# A nanobody against a Kangiella thioredoxin family protein

The nanobody covers one face of a helix on its target, a thioredoxin family protein from Kangiella, together with the loop leading into that helix and a neighbouring strand. CDR2 sits at the loop end, framework residues lie farther along the helix, and CDR3 reaches across to the strand.

Target sequence: MPNREEIILYTTFGCHLCEQVEAMIFALNEKKNLTKTHEVIAFDIIDDEKILEEYRTTIPVLKNRTTNEKLFWPFTFEELEKWFYRS

Starting nanobody: QVQLQESGGGLVQAGGSLRLSCAASGRTISTYILGWFRQAPGKEREFVAAVGSRTGSTYNADSVKGRFTISRDNAKNTVSLQMNSLKPEDTAVYYCAAFEYDGSGGLGLAYWGQGTQVTVSS

This is the structural model for those sequences.
Amino acid sequence: MPNREEIILYTTFGCHLCEQVEAMIFALNEKKNLTKTHEVIAFDIIDDEKILEEYRTTIPVLKNRTTNEKLFWPFTFEELEKWFYRS
Amino acid sequence: QVQLQESGGGLVQAGGSLRLSCAASGRTISTYILGWFRQAPGKEREFVAAVGSRTGSTYNADSVKGRFTISRDNAKNTVSLQMNSLKPEDTAVYYCAAFEYDGSGGLGLAYWGQGTQVTVSS
């Protein structure tokens, strides 16, 4: 079992900004080999009533499942990278 | 498994344009995030542009923003890169890439083409 930080991307079908964030994450993975240290899972908020109520107006949102730290749109690629790789 | 093959590279003068195309086979590309990357001699492979699978939203690297446009054609099973206002520093081997989430929604596999050379002369 990998000992990677678990990251959730809260998204839903038809979310244009969510797709931009997805592209940024794949680009970051190519730059830094993100999957070596992180497990990034896209979660459709429509699949859970409590999650939907919490995030319906704020997606795309990234959440670290262990620390509960969140990153809300808008952010730059540089801000995204710093959030994943906090020192 | 999806196989990717790039075409449309070549020699072009600075300020010129080229259109790269990437044909996919083996699987349809409709569910893949698609991208273009490039690698200049002696440098690491770098991200150029990507396009999402669901709404077709795009993201471009800062170095090509305003000059390059990625597009996908799911019916033809292709992704393209329109490159305008080319500069000598755009000289590189350009790679098409396809990315998919795994079955549990996590980052999954990347599939790469063989590359096509773009050379921009001053």

Numbering is sequential along each chain and follows no antibody scheme. All structures and outcomes are computed rather than measured, so a change in binding means a change in how the predicted interface is rated. Each mutant is built on, and compared with, the best design so far, called the reference.

## CDR3 at the strand

The CDR3 pair G105Q+G106V is favored by the calculation and becomes the reference. Gly106 only grazes the target, whereas Val106 rests against its Glu22, Val40 and Ala42 and makes a main-chain hydrogen bond with Val40. Gln105 hydrogen bonds to target Glu39, and the backbone bond to Ala42 passes from binder position 105 to Ser104. Valine suits extended backbones, which may help this pairing, but the two substitutions cannot be credited separately.

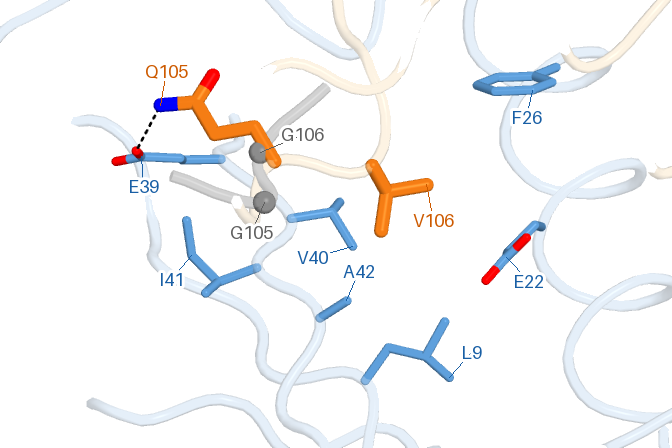
G105Q+G106V near target Glu22, Glu39, Val40 and Ala42, with the old binder laid onto the new pose, old side chains gray, new ones orange and target residues blue. These views use one predicted model apiece and draw its polar contacts as dashes; the discussion ignores those that don't recur across predictions.

## CDR1, CDR2 and the head of the helix

The calculation disfavors S57T in CDR2. Ser57 hydrogen bonds to the backbone of target His16, while threonine bonds to that residue's side chain and touches Gln20. The added methyl group may turn the hydroxyl away from a better partner.

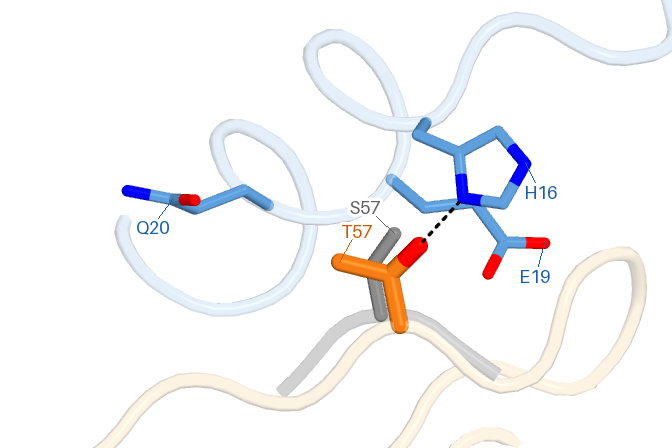
S57T beside target His16, Glu19 and Gln20.

I33V+G52P, spanning CDR1 and CDR2, is strongly disfavored. In the reference, Ile33 lies against target Glu22 and Phe26, and Gly52 just brushes Glu19. The mutant cannot be placed reliably on the target, so there are no new contacts to interpret.

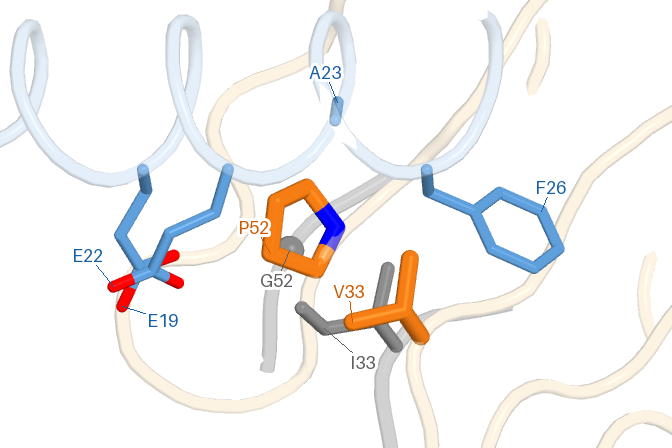
I33V+G52P with target Glu19, Glu22, Ala23 and Phe26.

G52P+S104G is also disfavored. In CDR3, Gly104 keeps serine's backbone bond to target Ala42. Pro52 now presses on target Glu19, but binder Arg54 and Thr55 lose their backbone bonds to that glutamate, and Arg54 loses its salt bridge to Glu22. Proline may distort CDR2, although added flexibility at 104 could also contribute.

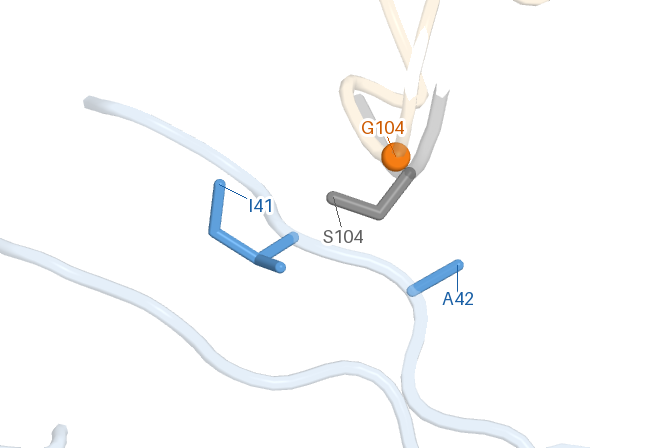
The S104G substitution beside target Ile41 and Ala42.

On its own, I33V is disfavored by the calculation. Valine still reaches target Phe26 but gives up the contact with Glu22, suggesting that isoleucine's extra carbon fills useful space against the helix.

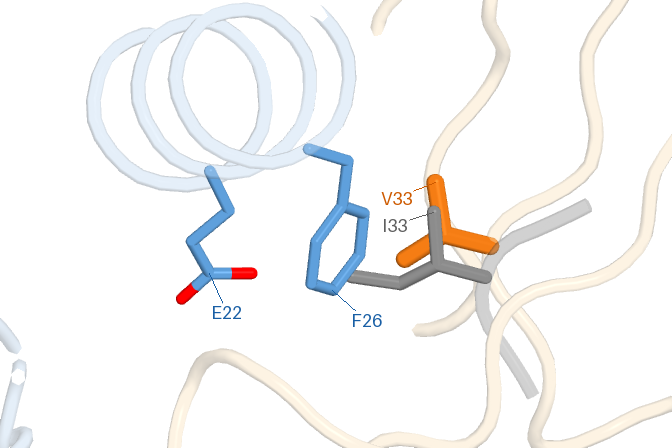
I33V facing target Glu22 and Phe26.

T55S, in CDR2, is disfavored as well. Thr55 fits against target Gly14, His16 and Glu19. Serine can hydrogen bond to His16 and Glu19, but it packs only against His16, and the backbone bond to Glu19 goes. A hydroxyl apparently cannot make up for the lost nonpolar surface.

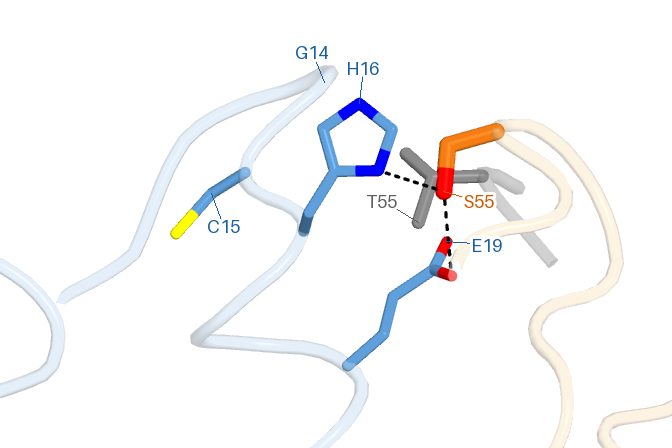
T55S among target Gly14, Cys15, His16 and Glu19.

The calculation strongly disfavors G52P+G56K+S57N+Y101E. The replaced residues supply hydrogen bonds from Gly56 to target Glu19, from Ser57 to His16 and from CDR3's Tyr101 to Glu22. No trustworthy complex emerges for the mutant. A carboxylate facing target Glu22 is a plausible liability, but the blame cannot be assigned.

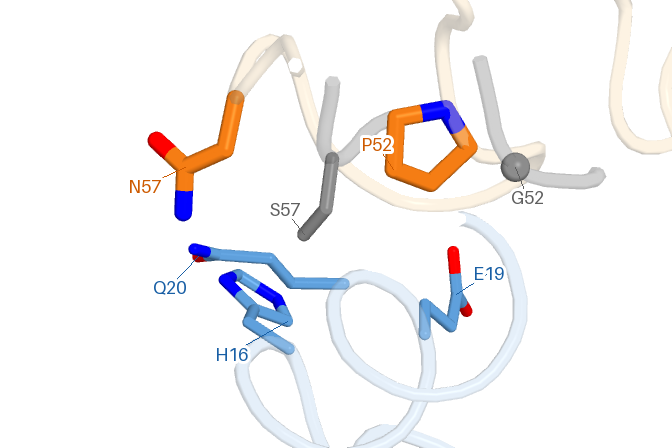
The S57N and G52P substitutions near target His16, Glu19 and Gln20.

T55L is favored and carried forward. Leucine gives up threonine's side-chain hydrogen bond to target Glu19, keeps the backbone bond and extends the packing to Cys15. Binder Ser57 also picks up Glu19, and Gln105 meets target Ile41. Taken with the serine result, this suggests that covering the target loop matters more here than offering it a hydroxyl.

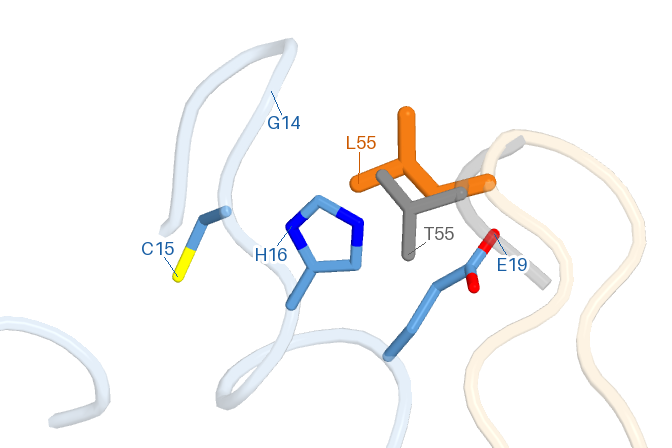
T55L against target Gly14, Cys15, His16 and Glu19.

## The loop and strand on either flank

R54I+Q105N is favored by the calculation, giving a new reference. In CDR2, Ile54 trades arginine's salt bridge to target Glu22 for nonpolar contact with Phe13, while its backbone still holds Glu19. In CDR3, the shorter Asn105 loses the hydrogen bond to target Glu39 and only skims the strand. The Phe13 contact is an appealing explanation, though neither substitution is tested alone.

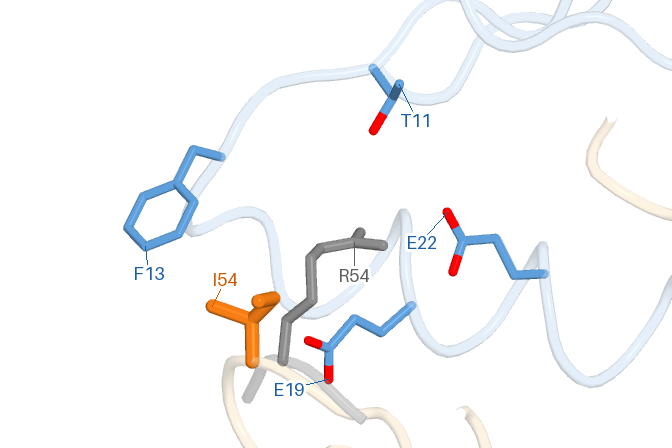
The R54I substitution with target Phe13, Glu19 and Glu22.

The calculation disfavors N105Y. Tyrosine lies against target Glu39 and Ile41, which asparagine hardly reaches, but binder Tyr101 loses contact with target Ala42. The bulky ring may gain its contacts at the expense of the rest of CDR3.

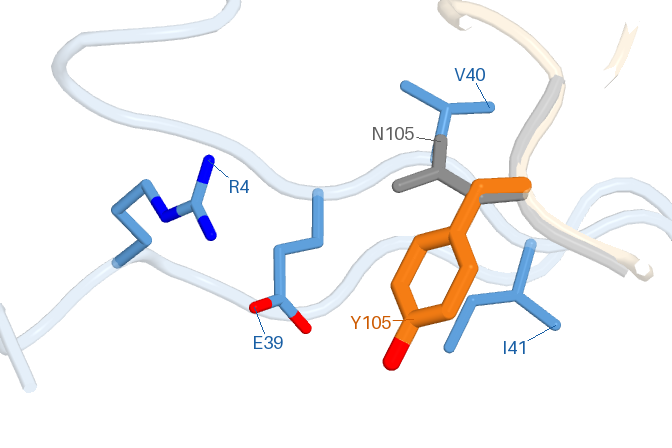
N105Y near target Glu39, Val40 and Ile41.

L55T+S104R is strongly disfavored. Thr55 hydrogen bonds to target His16 and Glu19 but no longer covers Cys15, and binder Ser57 loses its hold on Glu19. Arg104 makes the same backbone bond to target Ala42 as serine. Undoing the leucine probably costs something, but the contacts do not explain the size of the drop.

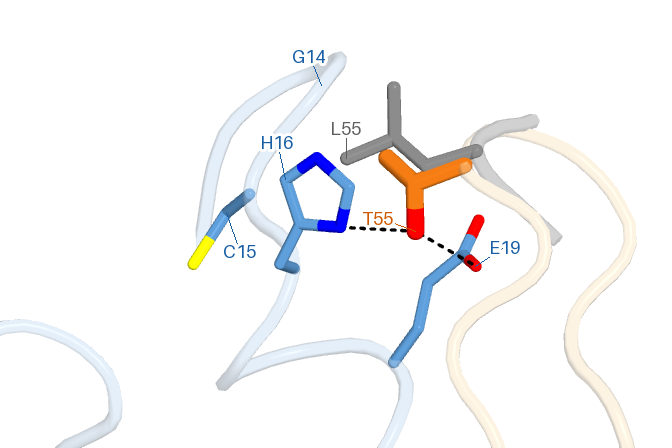
The L55T substitution beside target Gly14, Cys15, His16 and Glu19.

S53P+Y101R is neutral in the calculation, so the reference stands. Pro53 in CDR2 sits more closely on target Glu19 than serine does. Arg101 forms a salt bridge with target Glu22, replacing tyrosine's hydrogen bond to it and its packing on Glu22 and Ala42. Gains and losses appear to cancel.

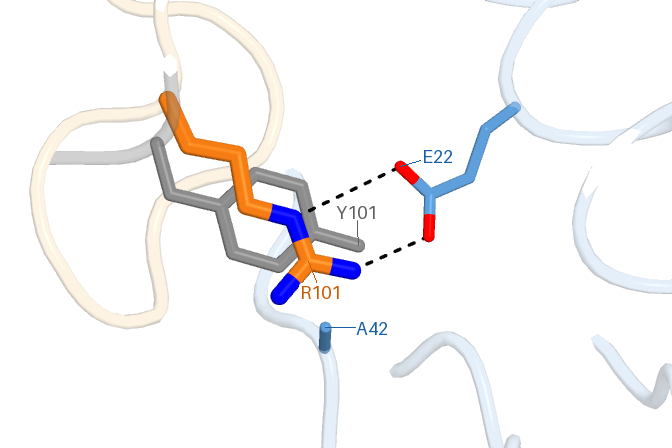
The Y101R substitution with target Glu22 and Ala42.

S53Y+S104I is heavily disfavored. Tyr53 makes no more of target Glu19 than serine does, while Ile104 keeps the Ala42 backbone bond and adds contact with Ile41. Elsewhere, binder Arg45 loses its salt bridge to target Glu30, Tyr59 leaves target Ala23, and Tyr101 loses its hydrogen bond to Glu22. Such scattered losses suggest that the nanobody sits differently.

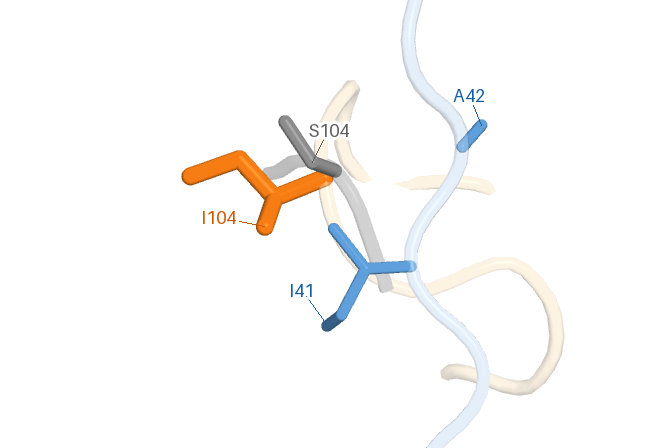
The S104I substitution next to target Ile41 and Ala42.

The calculation also strongly disfavors S57F+V106I. Phe57 leans on target His16 and Gln20 but makes none of serine's hydrogen bonds to His16 and Glu19, and neighbouring Leu55 and Gly56 lose contacts with Glu19 too. Ile106 keeps the backbone pairing with target Val40 and exchanges Phe26 for Glu22 and Ile25. Disruption of CDR2 seems the likelier cause, in keeping with S57T.

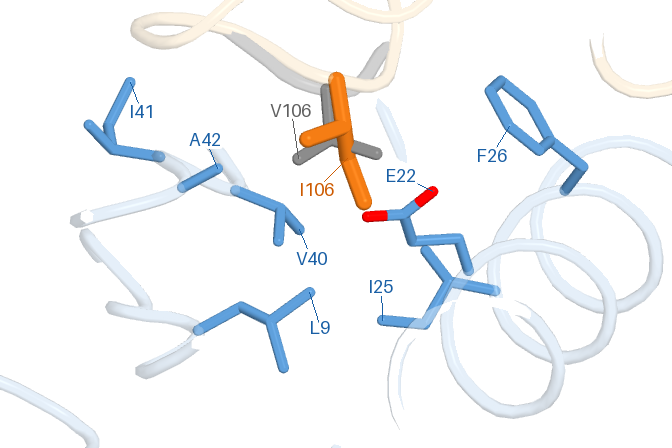
The V106I substitution among target Glu22, Ile25, Phe26, Val40 and Ala42.

## The helix face and its margins

L55T+A110V is favored by the calculation and becomes the reference. Thr55 again exchanges target Cys15 for hydrogen bonds to His16 and Glu19, and binder Ser104 loses its bond to Ala42. In CDR3, Ala110 has no steady contact and valine only grazes target Phe26 and Asn29. However, binder Phe37 and Ala97 now close on Phe26, and Phe99 reaches target Ile25. Since leucine was preferred when position 55 alone changed, Val110 may act indirectly by tightening the packing on the helix.

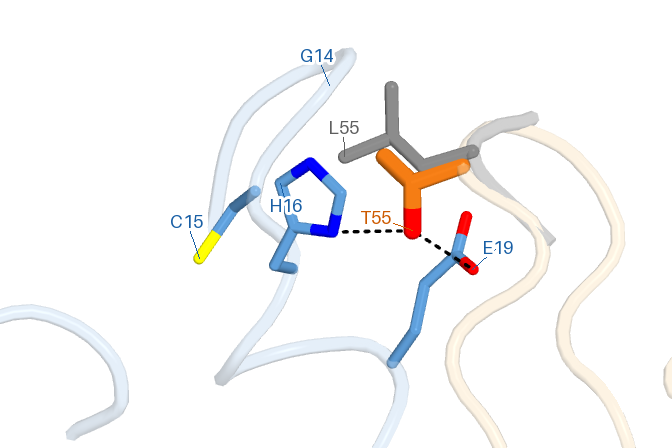
The L55T substitution at target Gly14, Cys15, His16 and Glu19.

On this background, S53P+Y101R again leaves the calculation about level and is not kept. Arg101 replaces tyrosine's contacts with the salt bridge to target Glu22, and Pro53 scarcely meets Glu19. Binder Tyr59 gains target Phe77, but the new Ala97 and Phe99 contacts on the helix are lost.

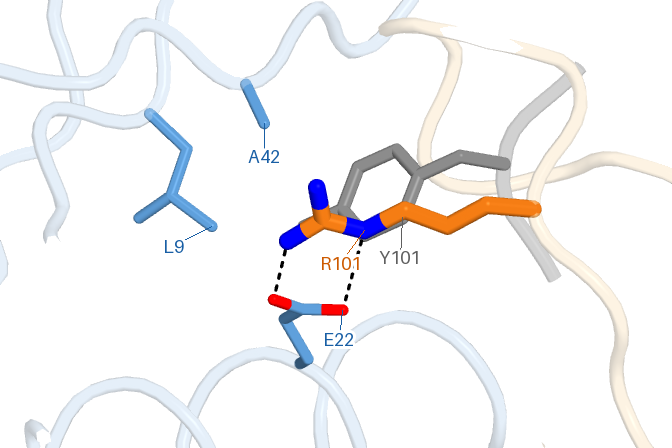
The Y101R substitution near target Leu9, Glu22 and Ala42.

The calculation favors S53P+F99L+Y101R+S104R, and all four are kept. Pro53 rests on target Glu19 and Arg101 pairs with Glu22. In CDR3, Leu99 retains phenylalanine's contact with target Phe26 but not Ile25. Where Ser104 barely met the strand, Arg104 makes a backbone bond to target Ala42, while Asn105 contacts Ile41 and Val106 regains its bond to Val40. Because S53P+Y101R alone is neutral, the gain presumably needs F99L, S104R or both, perhaps to reseat CDR3 along the strand. Arg104 also appeared in a strongly disfavored mutant, so any benefit from it may depend on context.

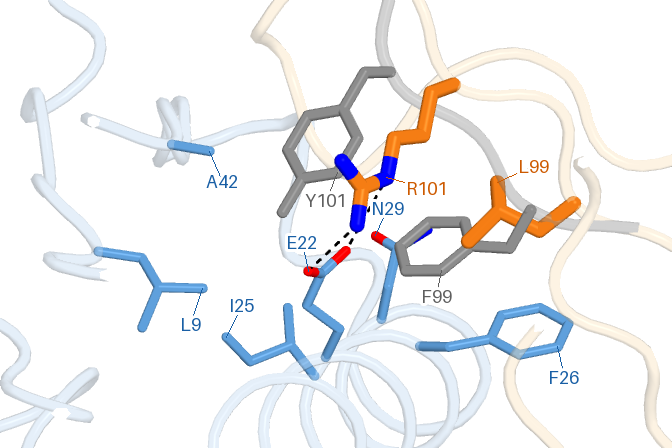
The Y101R and F99L substitutions with target Glu22, Ile25, Phe26 and Ala42.

## The interface as a whole

This mutant is the best design overall, and its predicted interface is strongly favored over the starting one. It carries S53P+R54I+F99L+Y101R+S104R+G105N+G106V+A110V.

Final nanobody: QVQLQESGGGLVQAGGSLRLSCAASGRTISTYILGWFRQAPGKEREFVAAVGPITGSTYNADSVKGRFTISRDNAKNTVSLQMNSLKPEDTAVYYCAALERDGRNVLGLVYWGQGTQVTVSS

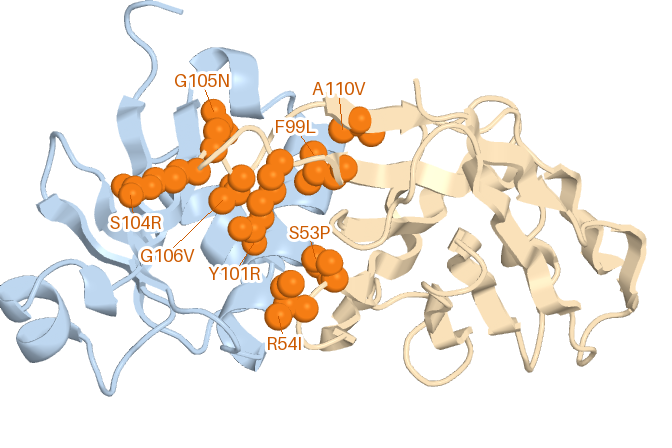
The final complex, with the target pale blue, the binder pale orange and side chains that differ from the start as orange spheres.

At the head of the helix, the predictions favor a CDR2 whose backbone, from positions 54 to 57, hydrogen bonds to target Glu19, with a small serine at 57 bonding to the His16 backbone. Position 55 wants nonpolar bulk: leucine beats threonine and threonine beats serine as single changes, although the best design has threonine. Isoleucine at 54 appears well suited to target Phe13.

Along the helix, the favored designs surround target Phe26 with hydrophobic side chains at binder positions 33, 37, 99 and 110, with Leu107 alongside on target Ile25 and Leu34. Target Glu22 accepts tyrosine or arginine at 101, and framework Arg45 and Trp112 meet Glu30. At the strand, the predictions favor backbone pairing from binder 104 and 106 to target Ala42 and Val40, with valine at 106.

They argue against shortening binder Ile33, enlarging Ser57 or putting tyrosine at 105. Proline at 52 is also suspect, though it appears only in combinations.